# Antibody variants against a halobacterial output domain

The target was the Halobacterial output domain-containing protein from Halobacteriales: MGGETLRRAGIRLEEASETVENGLISKRLARLADQCRSLADRDPDADQLARLETTIRSASRRLDGDVAVTVRRAGQDVVVYRDQRE

The starting antibody Fv, numbered sequentially along each chain: VH: QVQLVQSGAEVRKPGASVTVSCKTSGYTFTDNPIVWVRQAPGQGLEWMGVISPSSGDSYFAQKFKGRVTLTRDTSTSTVFMELSSLRSDDTAIYYCARATPYSAYSYTHLTLRFWGQGTLVTVSS VL: DIVMTQSPLSLPVTPGEAASISCRSSQSLLLSSGNIFFDWYLQKPGQSPQLLIYLVSDRKTGVPHRFSGSGSGTEFTLKISRVEAEDVGVYYCMQSTKPYTFGQGTKVEIK

This is the structural model for those sequences.
Amino acid sequence: MGGETLRRAGIRLEEASETVENGLISKRLARLADQCRSLADRDPDADQLARLETTIRSASRRLDGDVAVTVRRAGQDVVVYRDQRE
Amino acid sequence: QVQLVQSGAEVRKPGASVTVSCKTSGYTFTDNPIVWVRQAPGQGLEWMGVISPSSGDSYFAQKFKGRVTLTRDTSTSTVFMELSSLRSDDTAIYYCARATPYSAYSYTHLTLRFWGQGTLVTVSS
Amino acid sequence: DIVMTQSPLSLPVTPGEAASISCRSSQSLLLSSGNIFFDWYLQKPGQSPQLLIYLVSDRKTGVPHRFSGSGSGTEFTLKISRVEAEDVGVYYCMQSTKPYTFGQGTKVEIK
């Protein structure tokens, strides 16, 4: 089972980070992608996952078009991952 | 912007070795694995192996174990692929590609977003 | 190893027509988590491969919406709703669930 769902979120966030033109937003998305990969390796607790989801959702609200859809899908991946572990 | 620039075309005789370099720029070198894929003339894509630039750890397709070595030089942000005991059917274009980062324990779950321009290696007697 | 089998291997099309490319895996790519690590790549004449679609159905940003991917389990499809001249080249599916395996490629060309 592992962290495949959380790594999926990481893939989506990295795609988004490479796509957005705003350097600050790009850096933020790249850090979120790194966080997904790191947490997938370390068996995160529910509070860590909830904070990650909230941060991803907040980032998505600053975006439009296809990139916003990609970031929202990553947020949903975190929700799915949390549910899978219950 | 992310770039992968490969070394130039090579000609070798059977039994020799060849090294192809892949110099990266536009991102933090140690953040992403580098995958090597080859394409024989008129043929499809065939993966060869993957290297983690941070650790130097590598994983190879079974077909190439024992003949392929992947190394890197972090000071120049460059990955090297050496293929030894060359045969005529090793004639191919060799590509490096930057993959989505993964954990040190997994060489799977990858998407190949950025590709080098390819390096033709010709093996002929 | 997981074998990826594409069909058709050659697909001549008239500009404006729809095109459909199938890829079948020798074993299910669907993980118990619901994840599928499956991509489509396009190699235009004389160029390196480029990513079109990742995670079965997610378009890489900048890829036109006429490209769509779908599938699950062992069966995957790439559709091009209205082929344009710039879409010619060889399309490859790839799985990365158990290392990497490419399909043999589907050559799309203008007839």
């Amino acid at each position: 089972m592992g962290g495949e769902t959380l790594r999926r979120a990481g893939i989506r966030l990295e795609e988004a980070s490479e796509t957005v033109e705003n350097g600050l937003i790009s850096k933020r998305l790249a850090r979120l992608a790194d966080q997904c990969r790191s947490l997938a390796d370390r068996d995160p607790d529910a509070d860590q996952l909830a904070r990650l989801e909230t941060t991803i959702r907040s980032a998505s609200r600053r975006l439009d078009g296809d990139v916003a859809v990609t970031v929202r899908r990553a947020g949903q991946d975190v929700v799915v991952y949390r549910d899978q572990r219950e | 912007q992310v770039q992968l620039v490969q070394s130039g075309a090579e000609v070798r005789k059977p039994g020799a070795s060849v090294t192809v370099s892949c110099k990266t720029s536009g991102y933090t070198f140690t953040d992403n694995p580098i995958v090597w894929v080859r394409q024989a003339p008129g043929q499809g894509l065939e993966w060869m192996g993957v290297i983690s630039p941070s650790s130097g750890d590598s994983y190879f397709a079974q077909k190439f174990k024992g003949r392929v070595t992947l190394t890197r030089d972090t000071s120049t942000s460059t990955v090297f692929m050496e293929l030894s005991s060359l045969r005529s059917d090793d004639t191919a274009i060799y590509y490096c590609a930057r993959a989505t980062p993964y954990s040190a324990y997994s060489y799977t779950h990858l998407t190949l977003r950025f590709w080098g321009q390819g390096t033709l290696v010709t093996v002929s007697s | 190893d997981i074998v990826m089998t594409q069909s058709p291997l050659s697909l001549p099309v008239t500009p404006g027509e729809a095109a459909s490319i199938s890829c079948r895996s020798s074993q299910s790519l669907l993980l118990s988590s619901g994840n599928i690590f499956f991509d489509w790549y396009l190699q235009k004449p004389g160029q390196s491969p480029q990513l079109l679609i990742y995670l079965v159905s997610d378009r890489k940003t900048g890829v036109p919406h006429r490209f769509s991917g779908s599938g699950s389990g062992t069966e995957f499809t790439l559709k091009i709703s209205r082929v344009e001249a710039e879409d010619v080249g060889v399309y490859y599916c790839m799985q990365s669930t158990k290392p990497y395996t490419f399909g043999q490629g589907t050559k799309v060309e203008i007839k």

All structures and outcomes here were computed predictions, and none was measured at the bench.

## CDR-H3 and its neighbours

Heavy-chain H109Y was expected to raise affinity for the target. In CDR-H3, His109 had only grazed the target's Glu4 and Ile11, whereas tyrosine packed against Glu4. The larger ring probably reached that side chain more easily. This variant became the running best.

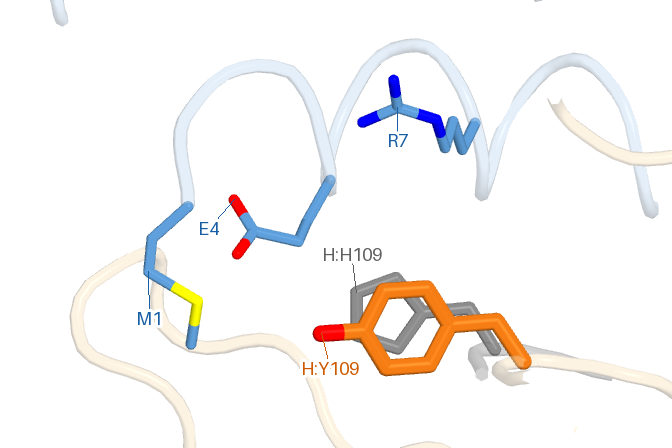
Heavy-chain H109Y near the target's Met1, Glu4 and Arg7, with the old side chain gray, the new one orange and target residues blue. Throughout, dashed lines are the polar contacts of just the one model drawn; the description keeps to bonds found in a majority of the models.

With heavy-chain P101K and Y105K plus light-chain S33D, the modelled interaction gained strength over the running best. Heavy-chain Pro101 had rested against the target's Glu14 and Arg37. Lysine still lay against Arg37, despite the like charge, and added a salt bridge to Asp34 and a backbone hydrogen bond to Glu14. Heavy-chain position 105 had no lasting contact before or after. In CDR-L1, Asp33 kept the serine's backbone hydrogen bond to the target's Gln84 but put negative charge near Glu4. The new salt bridge was a plausible source of the gain, though no swap was tested alone. All three were carried forward.

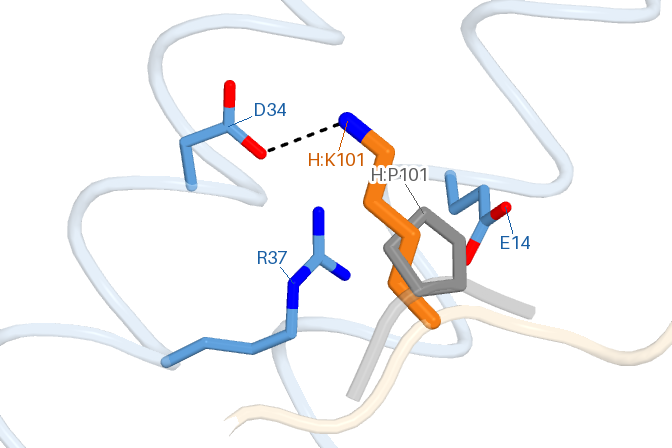
Heavy-chain P101K with the target's Glu14, Asp34 and Arg37.

Applied together, heavy-chain Y102L and R113E were predicted to be highly detrimental to binding. Both lay in CDR-H3, where Tyr102 had only brushed the target's Arg37, while Arg113 had formed salt bridges with Glu15 and Glu18. The variant could not be placed reliably on the target. Setting a glutamate against that acidic patch seemed the likelier cause, although the leucine could not be excluded. Neither swap was kept.

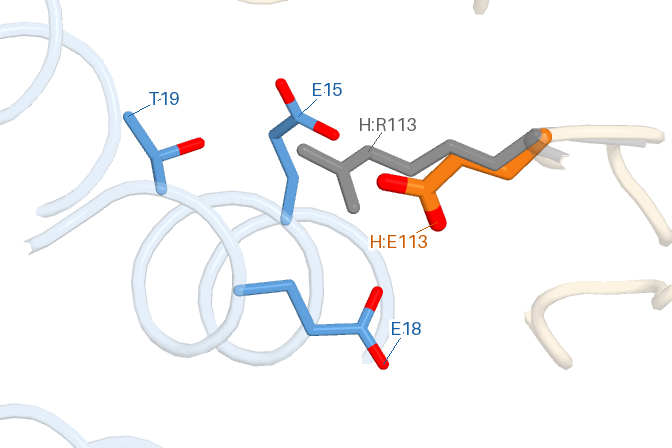
Heavy-chain R113E, laid onto the earlier design's pose, with the target's Glu15, Glu18 and Thr19.

Heavy-chain S103T was likely neutral for binding, relative to the running best. Serine and threonine alike made only glancing contact with the target's Arg7 and Asp41, so the extra methyl group apparently found little to do in this CDR-H3 setting. The running best stood.

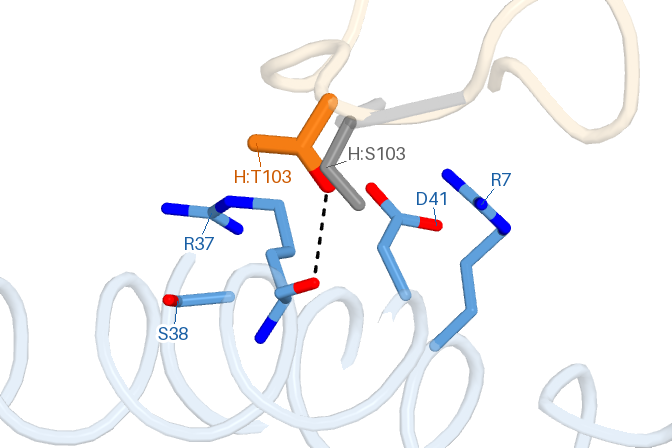
Heavy-chain S103T among the target's Arg7, Arg37, Ser38 and Asp41.

## The light-chain loops and the middle of CDR-H3

The binder with light-chain N35T was predicted to bind about as avidly as the running best. In CDR-L1, Asn35 had packed against the target's Glu4 and Arg8 and hydrogen-bonded to Thr5 and Arg8. Threonine held on to Arg8 only. Meanwhile, light-chain Asp33 settled against Glu4 and Thr5, heavy-chain Lys101 gained a backbone hydrogen bond to Arg37, and heavy-chain Tyr109 came off Glu4. Gains and losses seemed to cancel, and the swap was set aside.

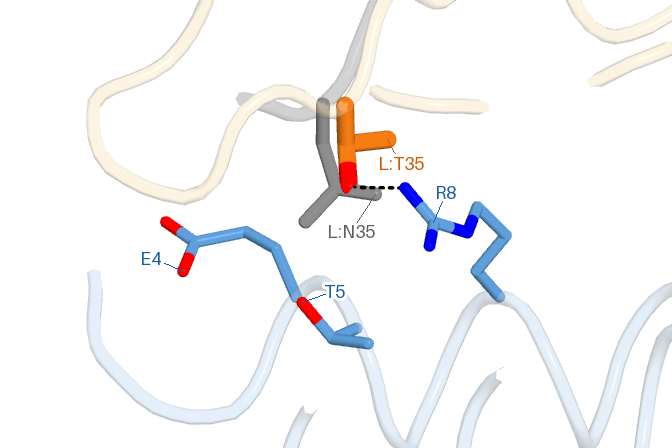
Light-chain N35T beside the target's Glu4, Thr5 and Arg8.

Heavy-chain K101A and S103G were evaluated with light-chain L55K, and the computed call was strongly unfavorable. No dependable complex emerged. Alanine could not reproduce the salt bridge from heavy-chain Lys101 to the target's Asp34, and glycine at the lightly engaged position 103 may have loosened the loop. In CDR-L2, Leu55 had lain against the target's Arg8 and Arg12, where a lysine would risk repulsion. Any of these could have contributed, and all were dropped.

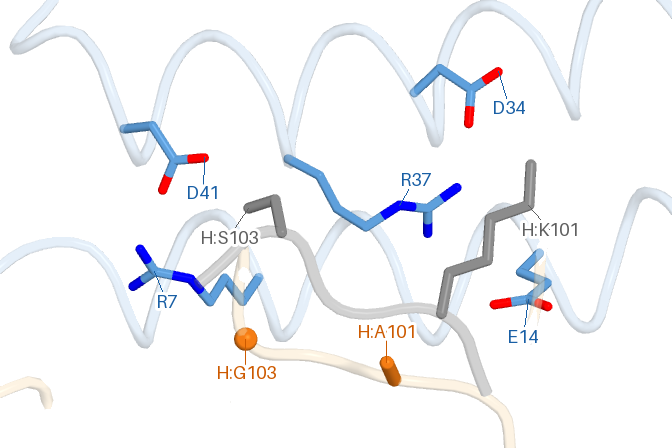
Heavy-chain K101A and S103G, laid onto the earlier design's pose, with the target's Arg7, Glu14, Asp34, Arg37 and Asp41.

Light-chain L31Y, S32P and D58L were expected to lower affinity sharply. In CDR-L1, Leu31 had scarcely reached the target's Glu4, and Ser32 had no persistent partner. Asp58 in CDR-L2, however, had formed salt bridges with the target's Arg12 and Arg73, which leucine could not do. The variant's position on the target was uncertain. The lost charge was the clearest suspect, though a bulky ring or a proline might also have distorted CDR-L1. The running best was unchanged.

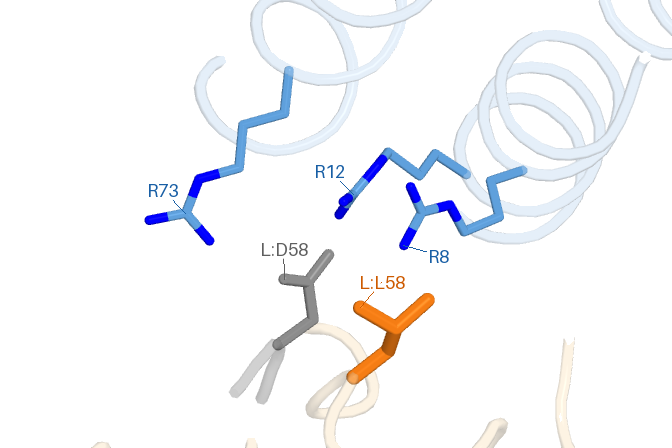
Light-chain D58L with the target's Arg8, Arg12 and Arg73.

With heavy-chain K101D and S103E, the modelled interaction lost much of its strength against the running best, and no trustworthy binding arrangement was found. Lys101 had paired with the target's Asp34, and Ser103 had sat at the edge of Arg7 and Asp41. The swaps probably brought negative charge too near those aspartates, despite the arginines close by. Both were discarded.

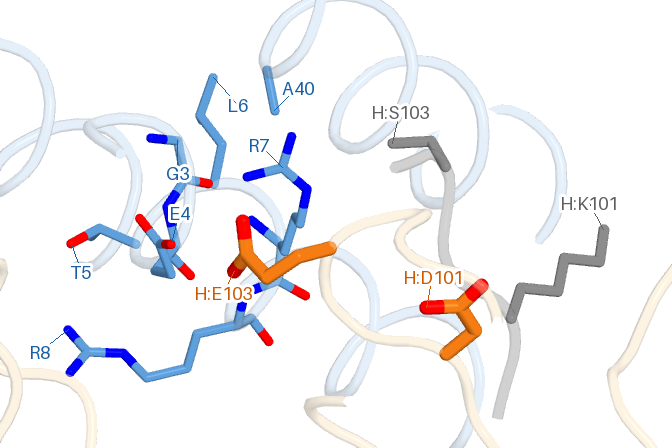
Heavy-chain K101D and S103E, laid onto the earlier design's pose, with target residues including Glu4, Arg7, Arg8 and Ala40.

## The heavy-chain loops around the target's Glu14

Applied to the running best, heavy-chain N32H and S103T were predicted to be beneficial for binding. In CDR-H1, Asn32 had hydrogen-bonded to the target's Glu14, while histidine only skimmed Glu14 and Glu18. Heavy-chain Thr103 now packed against the target's Arg37, replacing the serine's faint contacts with Arg7 and Asp41. Because S103T alone had been neutral, the gain seemed to need the histidine, by itself or in combination, although its contacts did not explain why. Both swaps were kept.

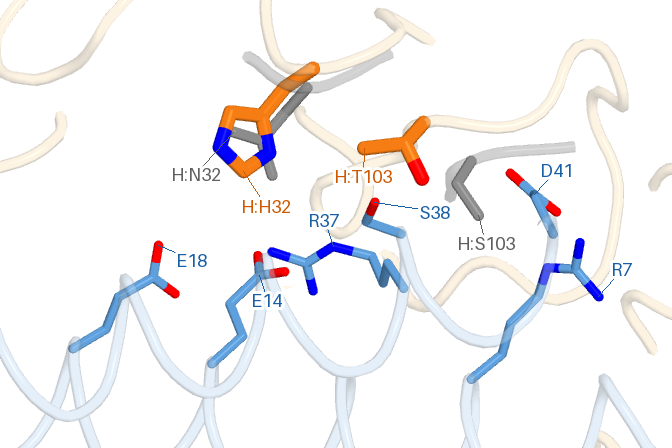
Heavy-chain S103T and N32H with the target's Arg7, Glu14, Glu18, Arg37 and Asp41.

Heavy-chain T100V, L110R and T111V together were likely beneficial for binding, relative to the running best. Thr100 had packed against the target's Glu14, and the similarly shaped but nonpolar valine reached Ile11 as well. Leu110 and Thr111 had lacked stable contacts, whereas Arg110 formed a salt bridge with the target's Glu4 and Val111 lightly touched Ile11. Elsewhere in CDR-H3, Lys105 came to rest on the target's Asp41, and Tyr109 left Glu4. Better cover of hydrophobic Ile11 and the new charge pair may both have helped. This variant became the running best.

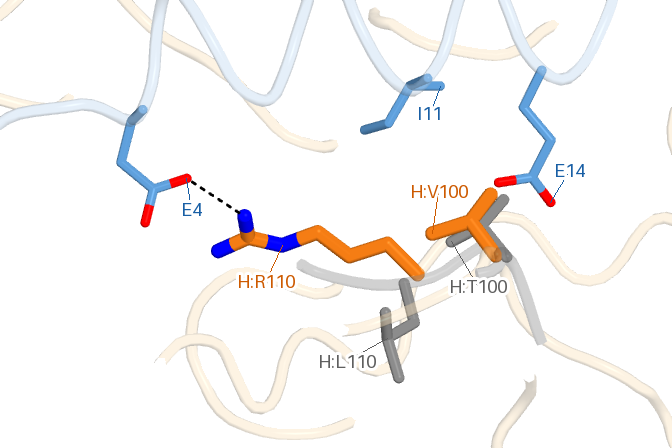
Heavy-chain T100V and L110R with the target's Glu4, Ile11 and Glu14.

## Polar contacts across both chains

The binder with heavy-chain K105H and light-chain N35R and K60Y was predicted to bind far less avidly than the running best. Heavy-chain Lys105 had leaned on the target's Asp41, light-chain Asn35 had hydrogen-bonded to Thr5 and Arg8, and light-chain Lys60 had only just reached Glu15. The variant had no convincing placement. A long, positive arginine beside the target's Arg8 may have been disruptive, as might losing the lysines near acidic residues. None of the swaps was retained.

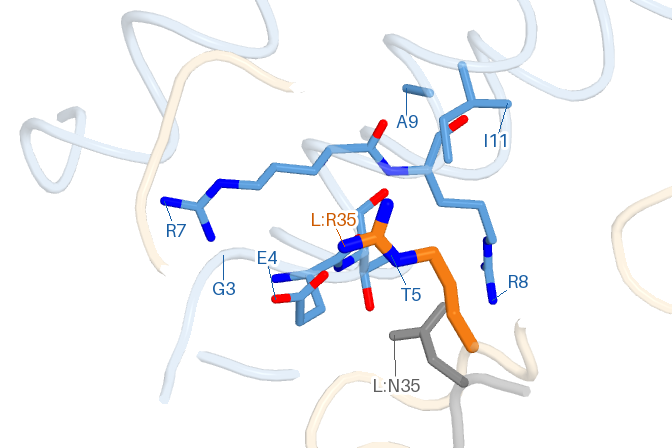
Light-chain N35R, laid onto the earlier design's pose, with the target's Glu4, Thr5, Arg7, Arg8 and Ile11.

Heavy-chain S106Q was evaluated with light-chain L55E and T61N, and the computed call was very unfavorable. Heavy-chain Ser106 had hydrogen-bonded to and packed against the target's Arg7. Light-chain Leu55 had nestled against Arg8 and Arg12, while light-chain Thr61 had contacted Thr19 and made a backbone hydrogen bond to Glu15. The modelled complex was unreliable, so the cause remained open. Both lysine and glutamate at position 55 had now appeared in much weaker variants, hinting that nonpolar packing mattered more than charge there, though neither was tested alone. The running best stayed.

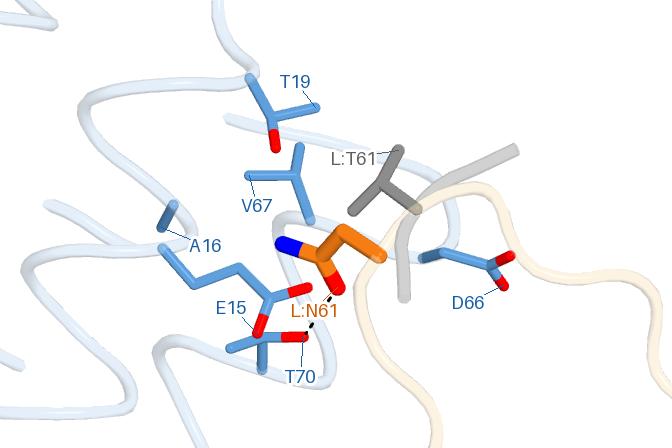
Light-chain T61N near the target's Glu15, Thr19, Asp66 and Thr70.

Light-chain N35T, K60R and Y100P were expected to raise affinity for the target. Thr35 gave up the asparagine's hydrogen bond to the target's Thr5 but kept the one to Arg8, along with packing on Glu4 and Arg8. Arg60, like the lysine, merely grazed Glu15, and position 100 in CDR-L3 had no consistent contact either way. Light-chain Leu31 and Asp33 closed onto the target's Glu4, with Asp33 hydrogen-bonding to its backbone. CDR-L1 thus seemed better seated, but N35T alone had been neutral earlier, so no single swap could be credited. All three were carried forward.

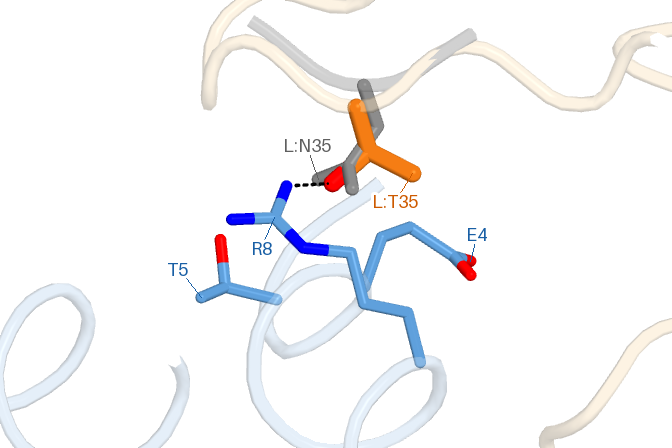
Light-chain N35T with the target's Glu4, Thr5 and Arg8.

With heavy-chain R98V, the modelled interaction lost a great deal of strength against the running best. At the base of CDR-H3, Arg98 had formed salt bridges with the target's Glu14 and Glu18. Short, uncharged valine could replace neither its reach nor its charge, and the variant had no well-defined binding mode. As the only swap, it pointed directly to this arginine as an anchor. Arg98 was kept.

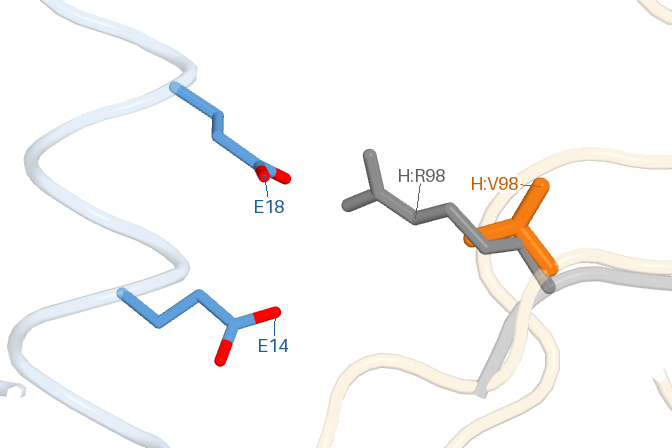
Heavy-chain R98V, laid onto the earlier design's pose, with the target's Glu14 and Glu18.

Applied alone, light-chain D58Y was predicted to be severely detrimental to binding. Asp58 had paired with the target's Arg12 and Arg73, and with tyrosine the complex could not be modelled with confidence. Together with the earlier leucine variant, this suggested that the site needed a compact negative charge. The swap was dropped.

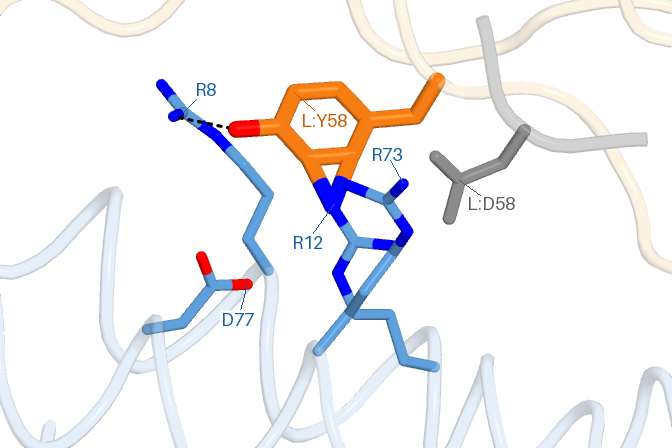
Light-chain D58Y with the target's Arg8, Arg12, Arg73 and Asp77.

## The whole interface

The best design overall was the variant that added light-chain N35T, K60R and Y100P. It also carried light-chain S33D and heavy-chain N32H, T100V, P101K, S103T, Y105K, H109Y, L110R and T111V. It was predicted to bind far better than the starting antibody, with a confidently modelled interface.

Its sequence was: VH: QVQLVQSGAEVRKPGASVTVSCKTSGYTFTDHPIVWVRQAPGQGLEWMGVISPSSGDSYFAQKFKGRVTLTRDTSTSTVFMELSSLRSDDTAIYYCARAVKYTAKSYTYRVLRFWGQGTLVTVSS VL: DIVMTQSPLSLPVTPGEAASISCRSSQSLLLSDGTIFFDWYLQKPGQSPQLLIYLVSDRRTGVPHRFSGSGSGTEFTLKISRVEAEDVGVYYCMQSTKPPTFGQGTKVEIK

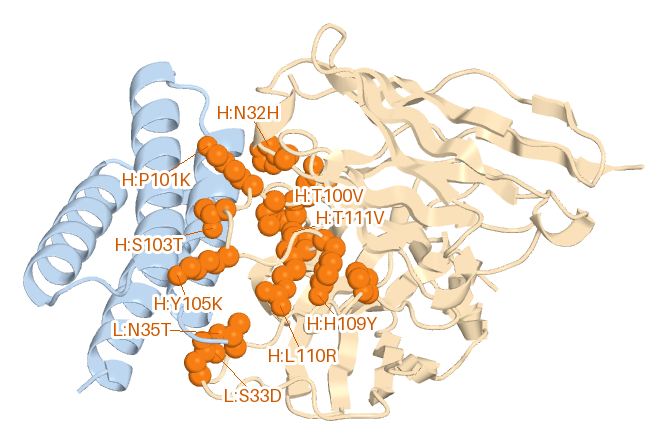
The final complex, with the target pale blue, the binder pale orange and side chains that differ from the start as orange spheres.

Above all, the predictions favored matched charges. Single swaps gave the firmest evidence for heavy-chain Arg98 facing the target's Glu14 and Glu18, and for light-chain Asp58 facing Arg12 and Arg73. Grouped swaps supported further positive side chains on the heavy chain: Arg113 for the target's Glu15 and Glu18, Lys101 for Asp34, and Arg110 for Glu4.

The favored design covered the target's Ile11 with nonpolar and aromatic groups, namely heavy-chain Val100 and Val111 and light-chain Phe37 and Tyr54, and laid light-chain Leu55 against Arg8 and Arg12. Small polar side chains suited the edges: light-chain Asp33 and Thr35 by the target's Glu4, Thr5 and Arg8, light-chain Thr61 by Glu15 and Thr19, and heavy-chain Thr103 by Arg37 and Asp41.

The predictions argued most clearly against uncharged replacements for heavy-chain Arg98 or light-chain Asp58. More tentatively, they disfavored acidic side chains at heavy-chain positions 101, 103 and 113, either charge at light-chain position 55, and an arginine at light-chain position 35.